# Nanobody replacements against an Asp23/Gls24 family envelope stress response protein

Target sequence: MSAKVTNQYGNIEIDNQVIAQVVYRAAMESYGLVGLAYKSKGIVELLKGENATKGVRVEEVEEDAIAIELYVIIQYGTNISTVANNIIDRVKYVVEKMTGVRVTRIDINVQGIRVK

Starting nanobody, numbered sequentially along the chain: QVQLVESGGGSVQAGGSLRLSCVASGDTSDIVILGWFRQAPGKEREGVAALLLLVGLAYYADSVKGRFTVSLDNAKNTVYLQMNSLKPEDTALYYCAAVAVYRGGGGYYDRSIYWGQGTQVTVSA

Here is the predicted structure of the unmutated complex.
């Protein structure tokens, strides 16, 4: 899937991997988010570096609309609902502004709470 | 409302280097993507490199990764494309492009893409 921006002189396409990276970078701006998580063989892994986008799932809902799932680890001592809402607001803003694709839903799936 | 002017194109032998410049003027405060496209004769226009300004990311086409570098000088409103280890396959008309996003009524964003007129790069064997 890709996002397109077009006018009378041409278009720009933003592919799915770029969208996932944009989502990751935007989410990490939120206070209280430790990072994204990936569950493999029953083990939850905090993702770093090149693998960070494994914690992002992007689903095409319509030609110009997507839904996003994030798998996250939240810092102990923070308000989970507040952290989640901040992530949702920032991710929706950045993705829609950069790509022109409407974000209809963002699901925050808390995989763990980091203590200390 | 955004004007883009490219420069720095020319002819070079394979293995050489060129640096393209693109000066953005007008209402540049709403630009969210600045990038480079190219079109070779008989081929479709393809993306080369882009800066995603809201998140500080640079992206490159696979064919140029490791050889080309895109950068921005905010003080001069100039985006650069440093092209190293040039190959004859890099021969093309290179376009600067900008995506600007404007706040519309009702919570929607209006989006415009602006193109420069292009600068020719020719790489001889």
């Amino acid at each position: 899937m890709s996002a397109k921006v077009t006018n009378q002189y041409g278009n720009i396409e933003i592919d799915n991997q770029v969208i996932a990276q944009v989502v990751y970078r935007a989410a990490m701006e939120s206070y209280g988010l430790v990072g994204l998580a990936y569950k493999s063989k029953g083990i939850v892994e905090l993702l770093k570096g090149e693998n960070a986008t494994k914690g992002v799932r992007v689903e095409e809902v319509e030609e110009d609309a997507i839904a996003i799932e994030l798998y996250v680890i939240i810092q102990y001592g923070t308000n989970i609902s507040t952290v989640a809402n901040n992530i949702i607001d920032r991710v929706k803003y950045v993705v829609e502004k950069m790509t022109g694709v409407r974000v209809t839903r963002i699901d925050i799936n808390v995989q763990g709470i980091r203590v200390k | 409302q955004v004007q883009l002017v490219e420069s720095g194109g020319g002819s070079v032998q394979a293995g050489g280097s060129l640096r393209l410049s693109c000066v953005a003027s007008g209402d540049t405060s709403d630009i969210v993507i600045l990038g480079w496209f190219r079109q070779a004769p008989g081929k479709e226009r393809e993306g080369v490199a882009a800066l995603l300004l809201l998140v500080g990311l640079a992206y490159y086409a696979d064919s140029v990764k490791g050889r080309f570098t895109v950068s921005l000088d905010n003080a001069k409103n100039t985006v650069y494309l440093q092209m190293n280890s040039l190959k004859p396959e890099d021969t093309a008309l290179y376009y600067c492009a900008a995506v600007a996003v404007y706040r519309g009524g009702g919570g929607y964003y209006d989006r415009s893409i602006y193109w420069g007129q292009g600068t020719q790069v020719t790489v001889s064997a």

All structures and changes in binding described here were computed, not measured.

## Candidate 1: asparagine in place of Val99 and Arg111

Predicted affinity with asparagine in place of both Val99 and Arg111, in the binder's CDR3, turned out much lower. Val99 had grazed the target's Val5 and Ile12, while Arg111 had rested against its Gly100. The variant could not be placed reliably, so neither replacement could be singled out. The starting design remained the running best.

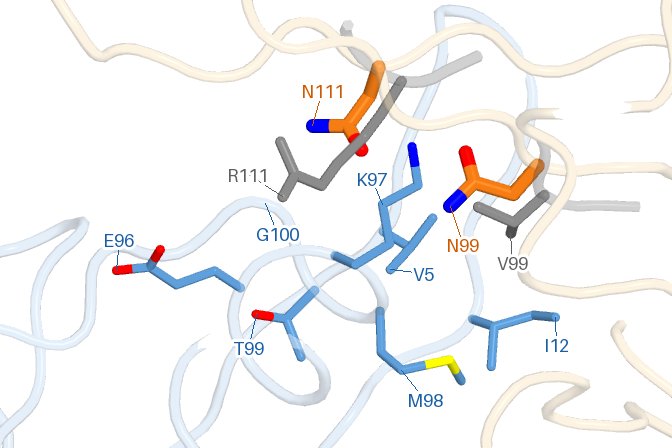
Asparagine at binder positions 99 and 111 near target Val5, Ile12 and Gly100, with old side chains gray, new ones orange and target residues blue. Dashes in these pictures mark polar contacts in a single prediction; the discussion ignores those that don't recur across predictions.

## Candidate 2: proline in place of Tyr114

Per the model, proline in place of CDR3's Tyr114 probably impaired recognition severely. The tyrosine had made no lasting target contact, yet the variant found no dependable pose. Proline restricts the backbone and removes its hydrogen bond donor, which may have disturbed the neighboring contact residues, binder Ile113 and Trp115.

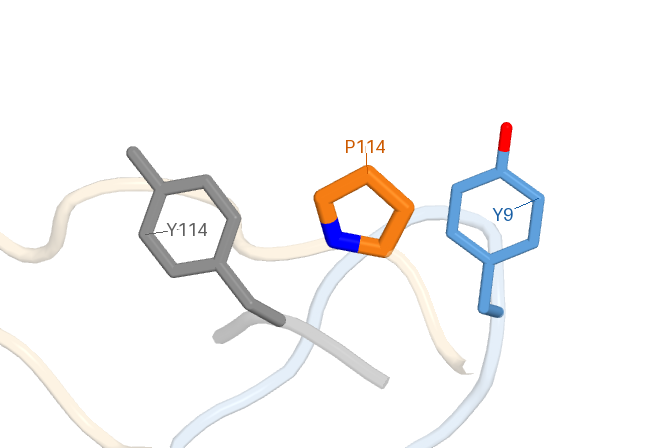
Proline in place of Tyr114, overlaid on the earlier design's pose, with target Tyr9.

## Candidate 3: arginine in place of Val99, aspartate in place of Ile113

Applied to the running best, arginine in place of Val99 and aspartate in place of Ile113 strongly favored binding in the prediction. Both CDR3 side chains now packed against the target's Ile12 and hydrogen bonded to its backbone, and the arginine also reached the backbone of target Thr99. Ile113's contacts with target Asn7 disappeared, while binder Tyr59 gained a hydrogen bond to target Met1.

Valine and isoleucine side chains cannot hydrogen bond, so the pair probably profited from backbone groups that hydrocarbon could not satisfy. Both replacements were carried forward.

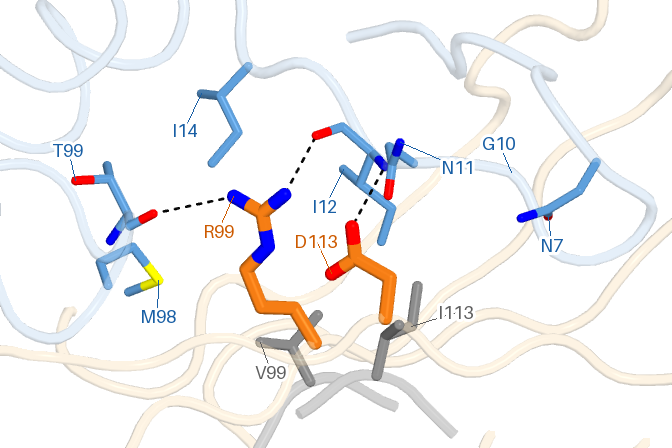
Arginine in place of Val99 and aspartate in place of Ile113, around target Asn7, Ile12 and Thr99.

## Candidate 4: proline in place of Ala58, valine in place of Arg99

The variant with proline in place of Ala58 and valine in place of Arg99 was predicted to be a far weaker binder than the running best. It had no trustworthy pose. Valine could not make the arginine's hydrogen bonds, but proline may also have distorted CDR2, where Ala58 had made no stable target contact.

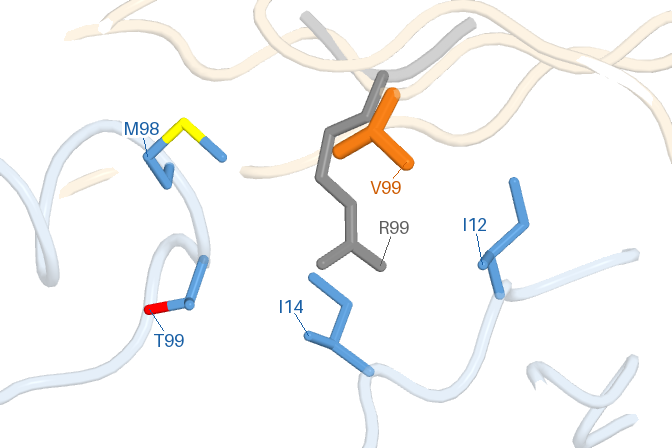
Valine in place of Arg99, near target Ile12 and Thr99.

## Candidate 5: serine in place of Ala97, phenylalanine in place of Tyr109

Serine in place of Ala97 and phenylalanine in place of Tyr109, both in CDR3, were expected to weaken the complex greatly. The phenylalanine still lay against the target's Glu96 and Lys97, while serine lost the alanine's faint touch on target Ile12. The binder shifted, giving up contacts with target Met1, Ala3 and Ile14. Either the added hydroxyl or the deleted one could have been responsible.

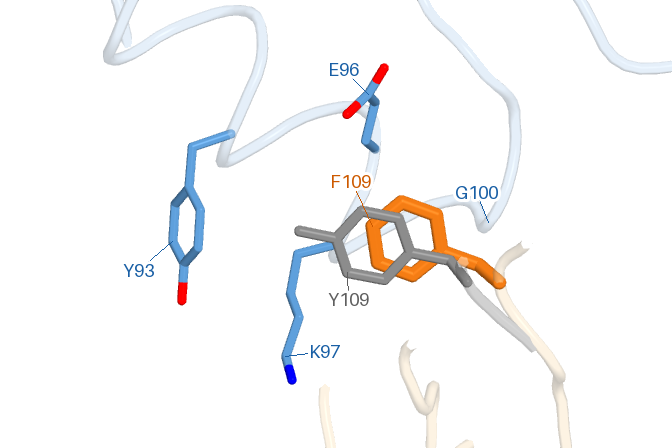
Phenylalanine in place of Tyr109, beside target Glu96 and Lys97.

## Candidate 6: tryptophan in place of Gly56

Computed affinity with tryptophan in place of CDR2's Gly56 came out lower. Like the glycine, the large ring only brushed the target's Arg25, and binder Tyr59 lost its hold on target Met1. Glycine may have allowed a loop shape that bulkier residues adopt less easily.

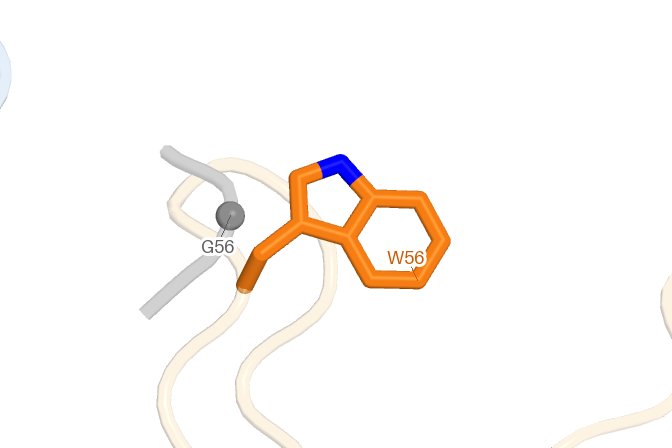
Tryptophan in place of Gly56, with no target residue close enough to draw.

## Candidate 7: tryptophan in place of Leu52, aspartate in place of Gly56

According to the model, tryptophan in place of Leu52 and aspartate in place of Gly56, both in CDR2, probably harmed recognition badly. The leucine had packed against target Met98, and the tryptophan added Ile14, Val18 and Val22. The aspartate only skimmed target Arg25, forming no salt bridge, and binder Tyr59 lost its hydrogen bond to Met1. Broader hydrophobic contact evidently did not offset the cost of the extra bulk, the missing glycine or both.

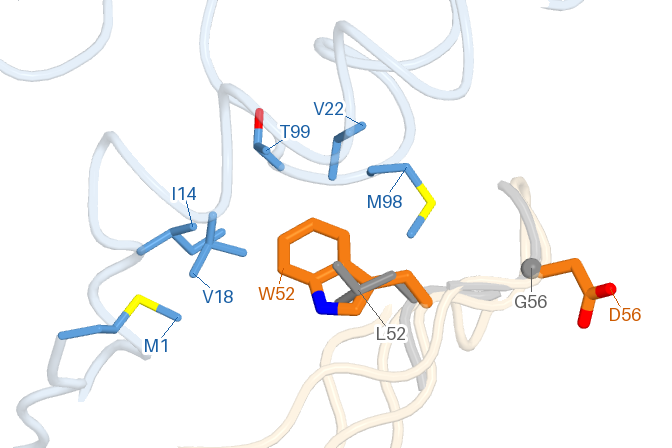
Tryptophan in place of Leu52 and aspartate in place of Gly56, with target Ile14, Val18, Val22 and Met98.

## Candidate 8: tyrosine in place of Leu54

Introduced into the running best, tyrosine in place of CDR2's Leu54 heavily disfavored predicted binding. Leucine had nestled against the target's Lys97 and Met98, but tyrosine kept only Met98. The pose moved, separating binder Val32 from target Lys97 and binder Val55 from target Arg25. This spot on the helix seemed to suit a compact aliphatic group better than a long, rigid ring.

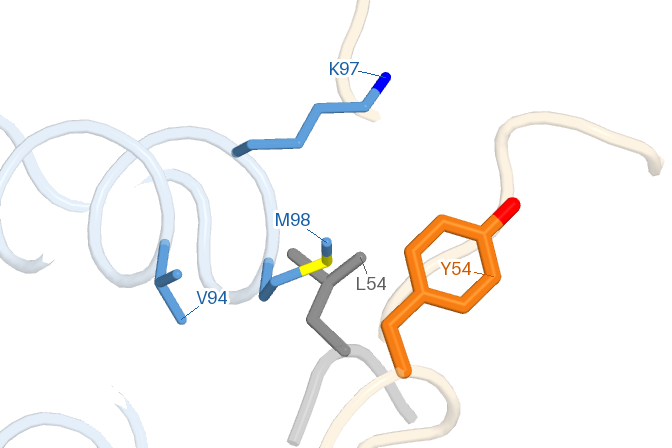
Tyrosine in place of Leu54, by target Val94, Lys97 and Met98.

## Candidate 9: methionine in place of Leu53, valine in place of Leu57

With methionine in place of Leu53 and valine in place of Leu57, the binder was modelled as much weaker than the running best. In CDR2, position 53 lost a glancing contact with target Met98, and position 57 traded target Gln21 for Arg25. The shorter valine may have covered that helix less well, but these modest differences did not explain so large a drop.

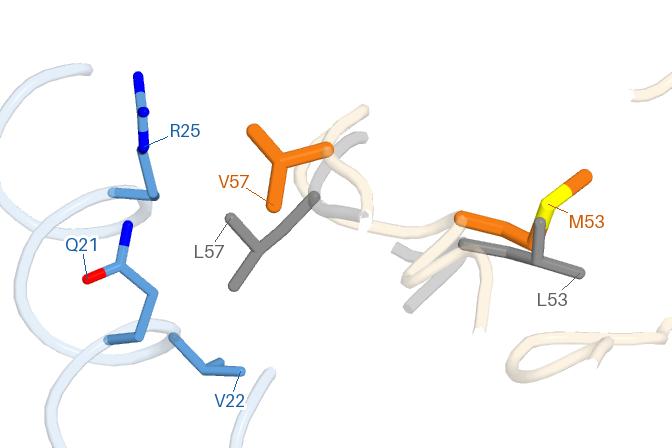
Methionine in place of Leu53 and valine in place of Leu57, with target Gln21, Val22 and Arg25.

## Candidate 10: phenylalanine in place of Arg99

Phenylalanine in place of Arg99 was expected to destabilize the complex substantially. The hydrogen bonds to the backbone of target Ile12 and Thr99 vanished, and the ring settled against target Tyr9 as the binder shifted. This lone replacement isolated the arginine's importance and suggested that the site needed a hydrogen bond donor, which bulk could not replace.

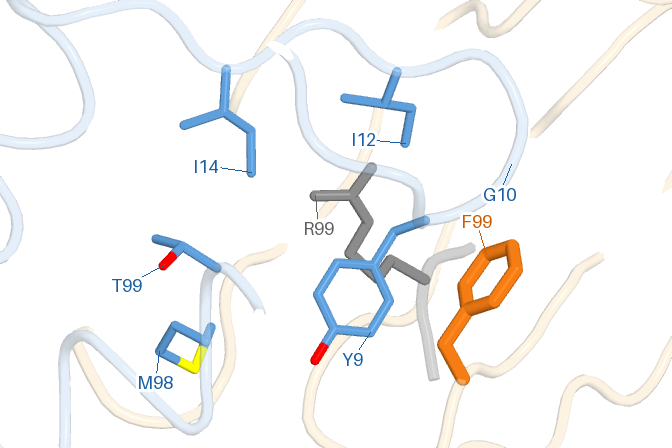
Phenylalanine in place of Arg99, with target Tyr9, Ile12 and Thr99.

## Candidate 11: tryptophan in place of Leu52, glutamine in place of Gly56

Predicted affinity following tryptophan in place of Leu52 and glutamine in place of Gly56 turned out far lower. The tryptophan extended beyond target Met98 to Ile14 and Val18, while glutamine made no consistent contact. Binder Val32 and Val55 came away from target Lys97 and Arg25, respectively. The tryptophan may have been too large, but it was never tested with Gly56 intact.

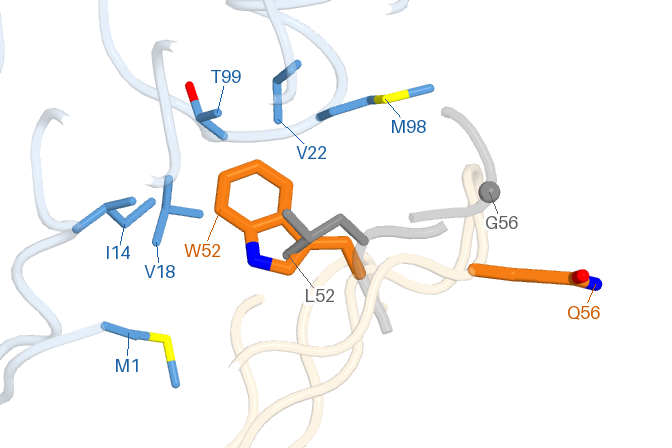
Tryptophan in place of Leu52 and glutamine in place of Gly56, with target Ile14, Val18 and Met98.

## Candidate 12: threonine in place of Val101

Per the model, threonine in place of CDR3's Val101 probably enhanced recognition. Valine had packed against the target's Lys97 and Gly100, hydrogen bonding to Lys97 through its own backbone. Threonine gave up Gly100 but stayed on Lys97, and its side chain bonded to that residue's backbone. Binder Arg111 also gained a hydrogen bond to target Thr99, while losing a salt bridge with target Asp64.

Threonine has nearly valine's shape, and its hydroxyl plausibly suited the carbonyls exposed at the end of this helix. It joined the running best.

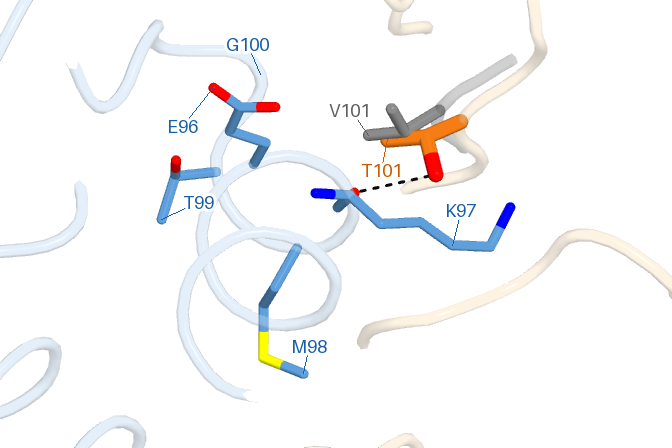
Threonine in place of Val101, next to target Lys97 and Gly100.

## Candidate 13: arginine in place of Leu57, methionine in place of Asp113

Applied to the running best, arginine in place of Leu57 and methionine in place of Asp113 sharply disfavored computed binding. No reliable pose emerged. Methionine could not reproduce the aspartate's hydrogen bond to target Ile12. Leu57 had lain against target Gln21 and Arg25, so arginine there may also have introduced charge repulsion.

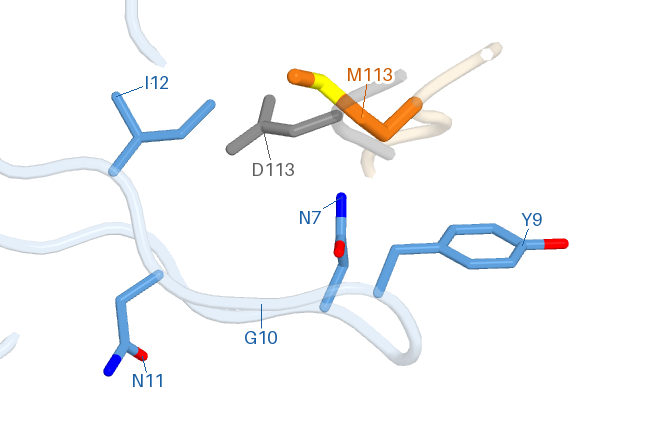
Methionine in place of Asp113, near target Asn11 and Ile12.

## Candidate 14: lysine in place of Ala97, glutamine in place of Arg99

The variant carrying lysine in place of Ala97 and glutamine in place of Arg99 was a far weaker predicted binder than the running best. Its position on the target was uncertain. Both original residues had been near target Ile12, where a long, charged lysine may not have fitted and glutamine may have lacked the arginine's reach.

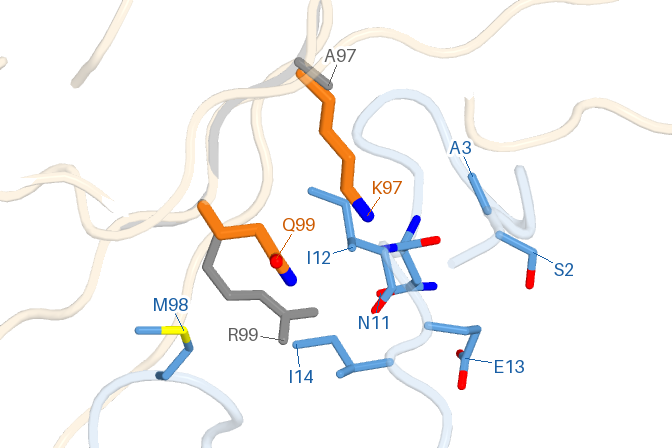
Lysine in place of Ala97 and glutamine in place of Arg99, overlaid on the earlier design's pose near target Ile12 and Ile14.

## Candidate 15: valine in place of Gly56, tyrosine in place of Arg99

Valine in place of Gly56 and tyrosine in place of Arg99 were expected to weaken the complex. The glycine's backbone hydrogen bond to target Arg25 gave way to a marginal touch. Tyrosine left target Ile12 but packed against Val5 and Thr99 and hydrogen bonded to their backbones. Its hydroxyl may explain why the loss was milder than with phenylalanine, although the other residues also differed between those candidates.

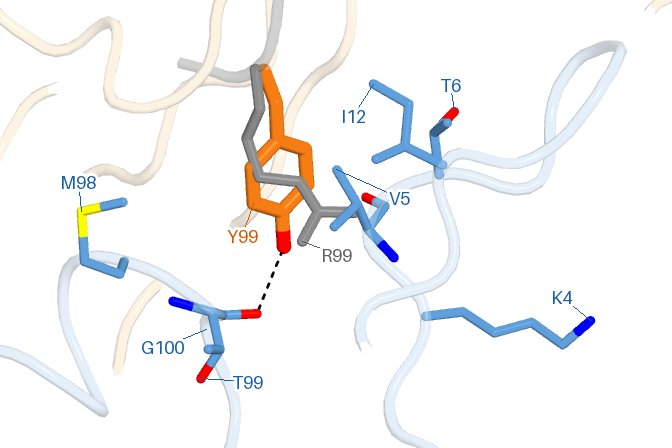
Tyrosine in place of Arg99, with target Val5, Ile12 and Thr99.

## Candidate 16: phenylalanine in place of Leu52 and Leu57

Modelled affinity with phenylalanine in place of both Leu52 and Leu57 turned out higher. Phe52 kept target Met98 and added Met1, Val18 and Val22, while Phe57 retained target Gln21 and Arg25. Binder Gly56 lost its hydrogen bond to Arg25.

Phe52 may have filled the hydrophobic patch without tryptophan's bulk, and Phe57 offered a flat face to the long glutamine and arginine side chains. Their separate contributions were unresolved, and both were kept.

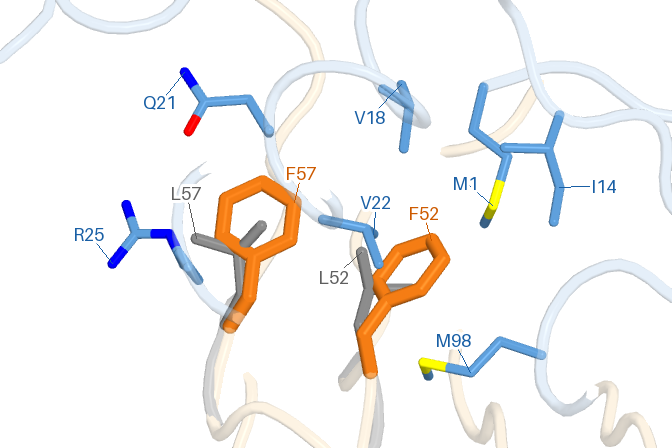
Phenylalanine in place of Leu52 and Leu57, with target Met1, Val18, Gln21, Val22, Arg25 and Met98.

## What the predictions favored against this target

Candidate 16 was the best overall, with a confidently modelled interface and far better predicted binding than the start. It carried Phe52, Phe57, Arg99, Thr101 and Asp113.

Final sequence: QVQLVESGGGSVQAGGSLRLSCVASGDTSDIVILGWFRQAPGKEREGVAALFLLVGFAYYADSVKGRFTVSLDNAKNTVYLQMNSLKPEDTALYYCAARATYRGGGGYYDRSDYWGQGTQVTVSA

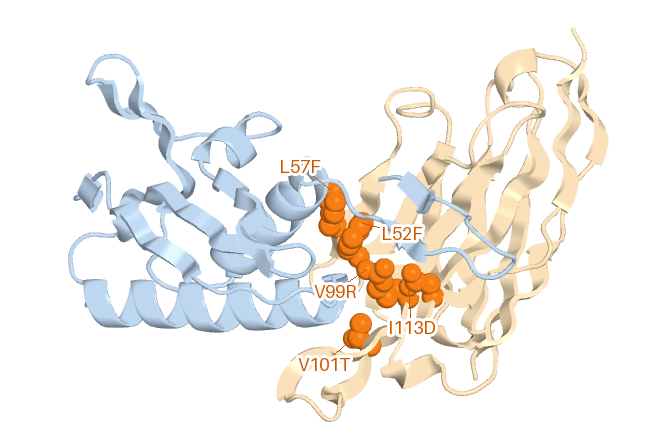
The whole final complex, with the target pale blue, the binder pale orange and side chains differing from the start as orange spheres.

In CDR2, the predictions favored hydrophobic side chains of the right size against the target's helices. Phenylalanines at binder positions 52 and 57 covered the Val18, Val22 and Met98 patch and neighboring Gln21 and Arg25, while Leu54 fitted against Val94, Lys97 and Met98. Binder Tyr59 and the framework's Phe37 held the target's N-terminus.

In CDR3, they favored polar side chains able to reach the target's backbone: a long donor, Arg99, for Ile12 and Thr99, a short acceptor, Asp113, for Ile12, and a small hydroxyl residue, Thr101, for Lys97. Binder Arg111 added hydrogen bonds to target Thr99 and Gly100.

The clearest things to avoid, each tested alone, were phenylalanine at binder position 99, tyrosine at 54, tryptophan at 56 and proline at 114. Every candidate that replaced Gly56 or Arg99 fared worse, as did those with tryptophan at 52 or a replacement for Ala97, though most of that evidence came from paired changes.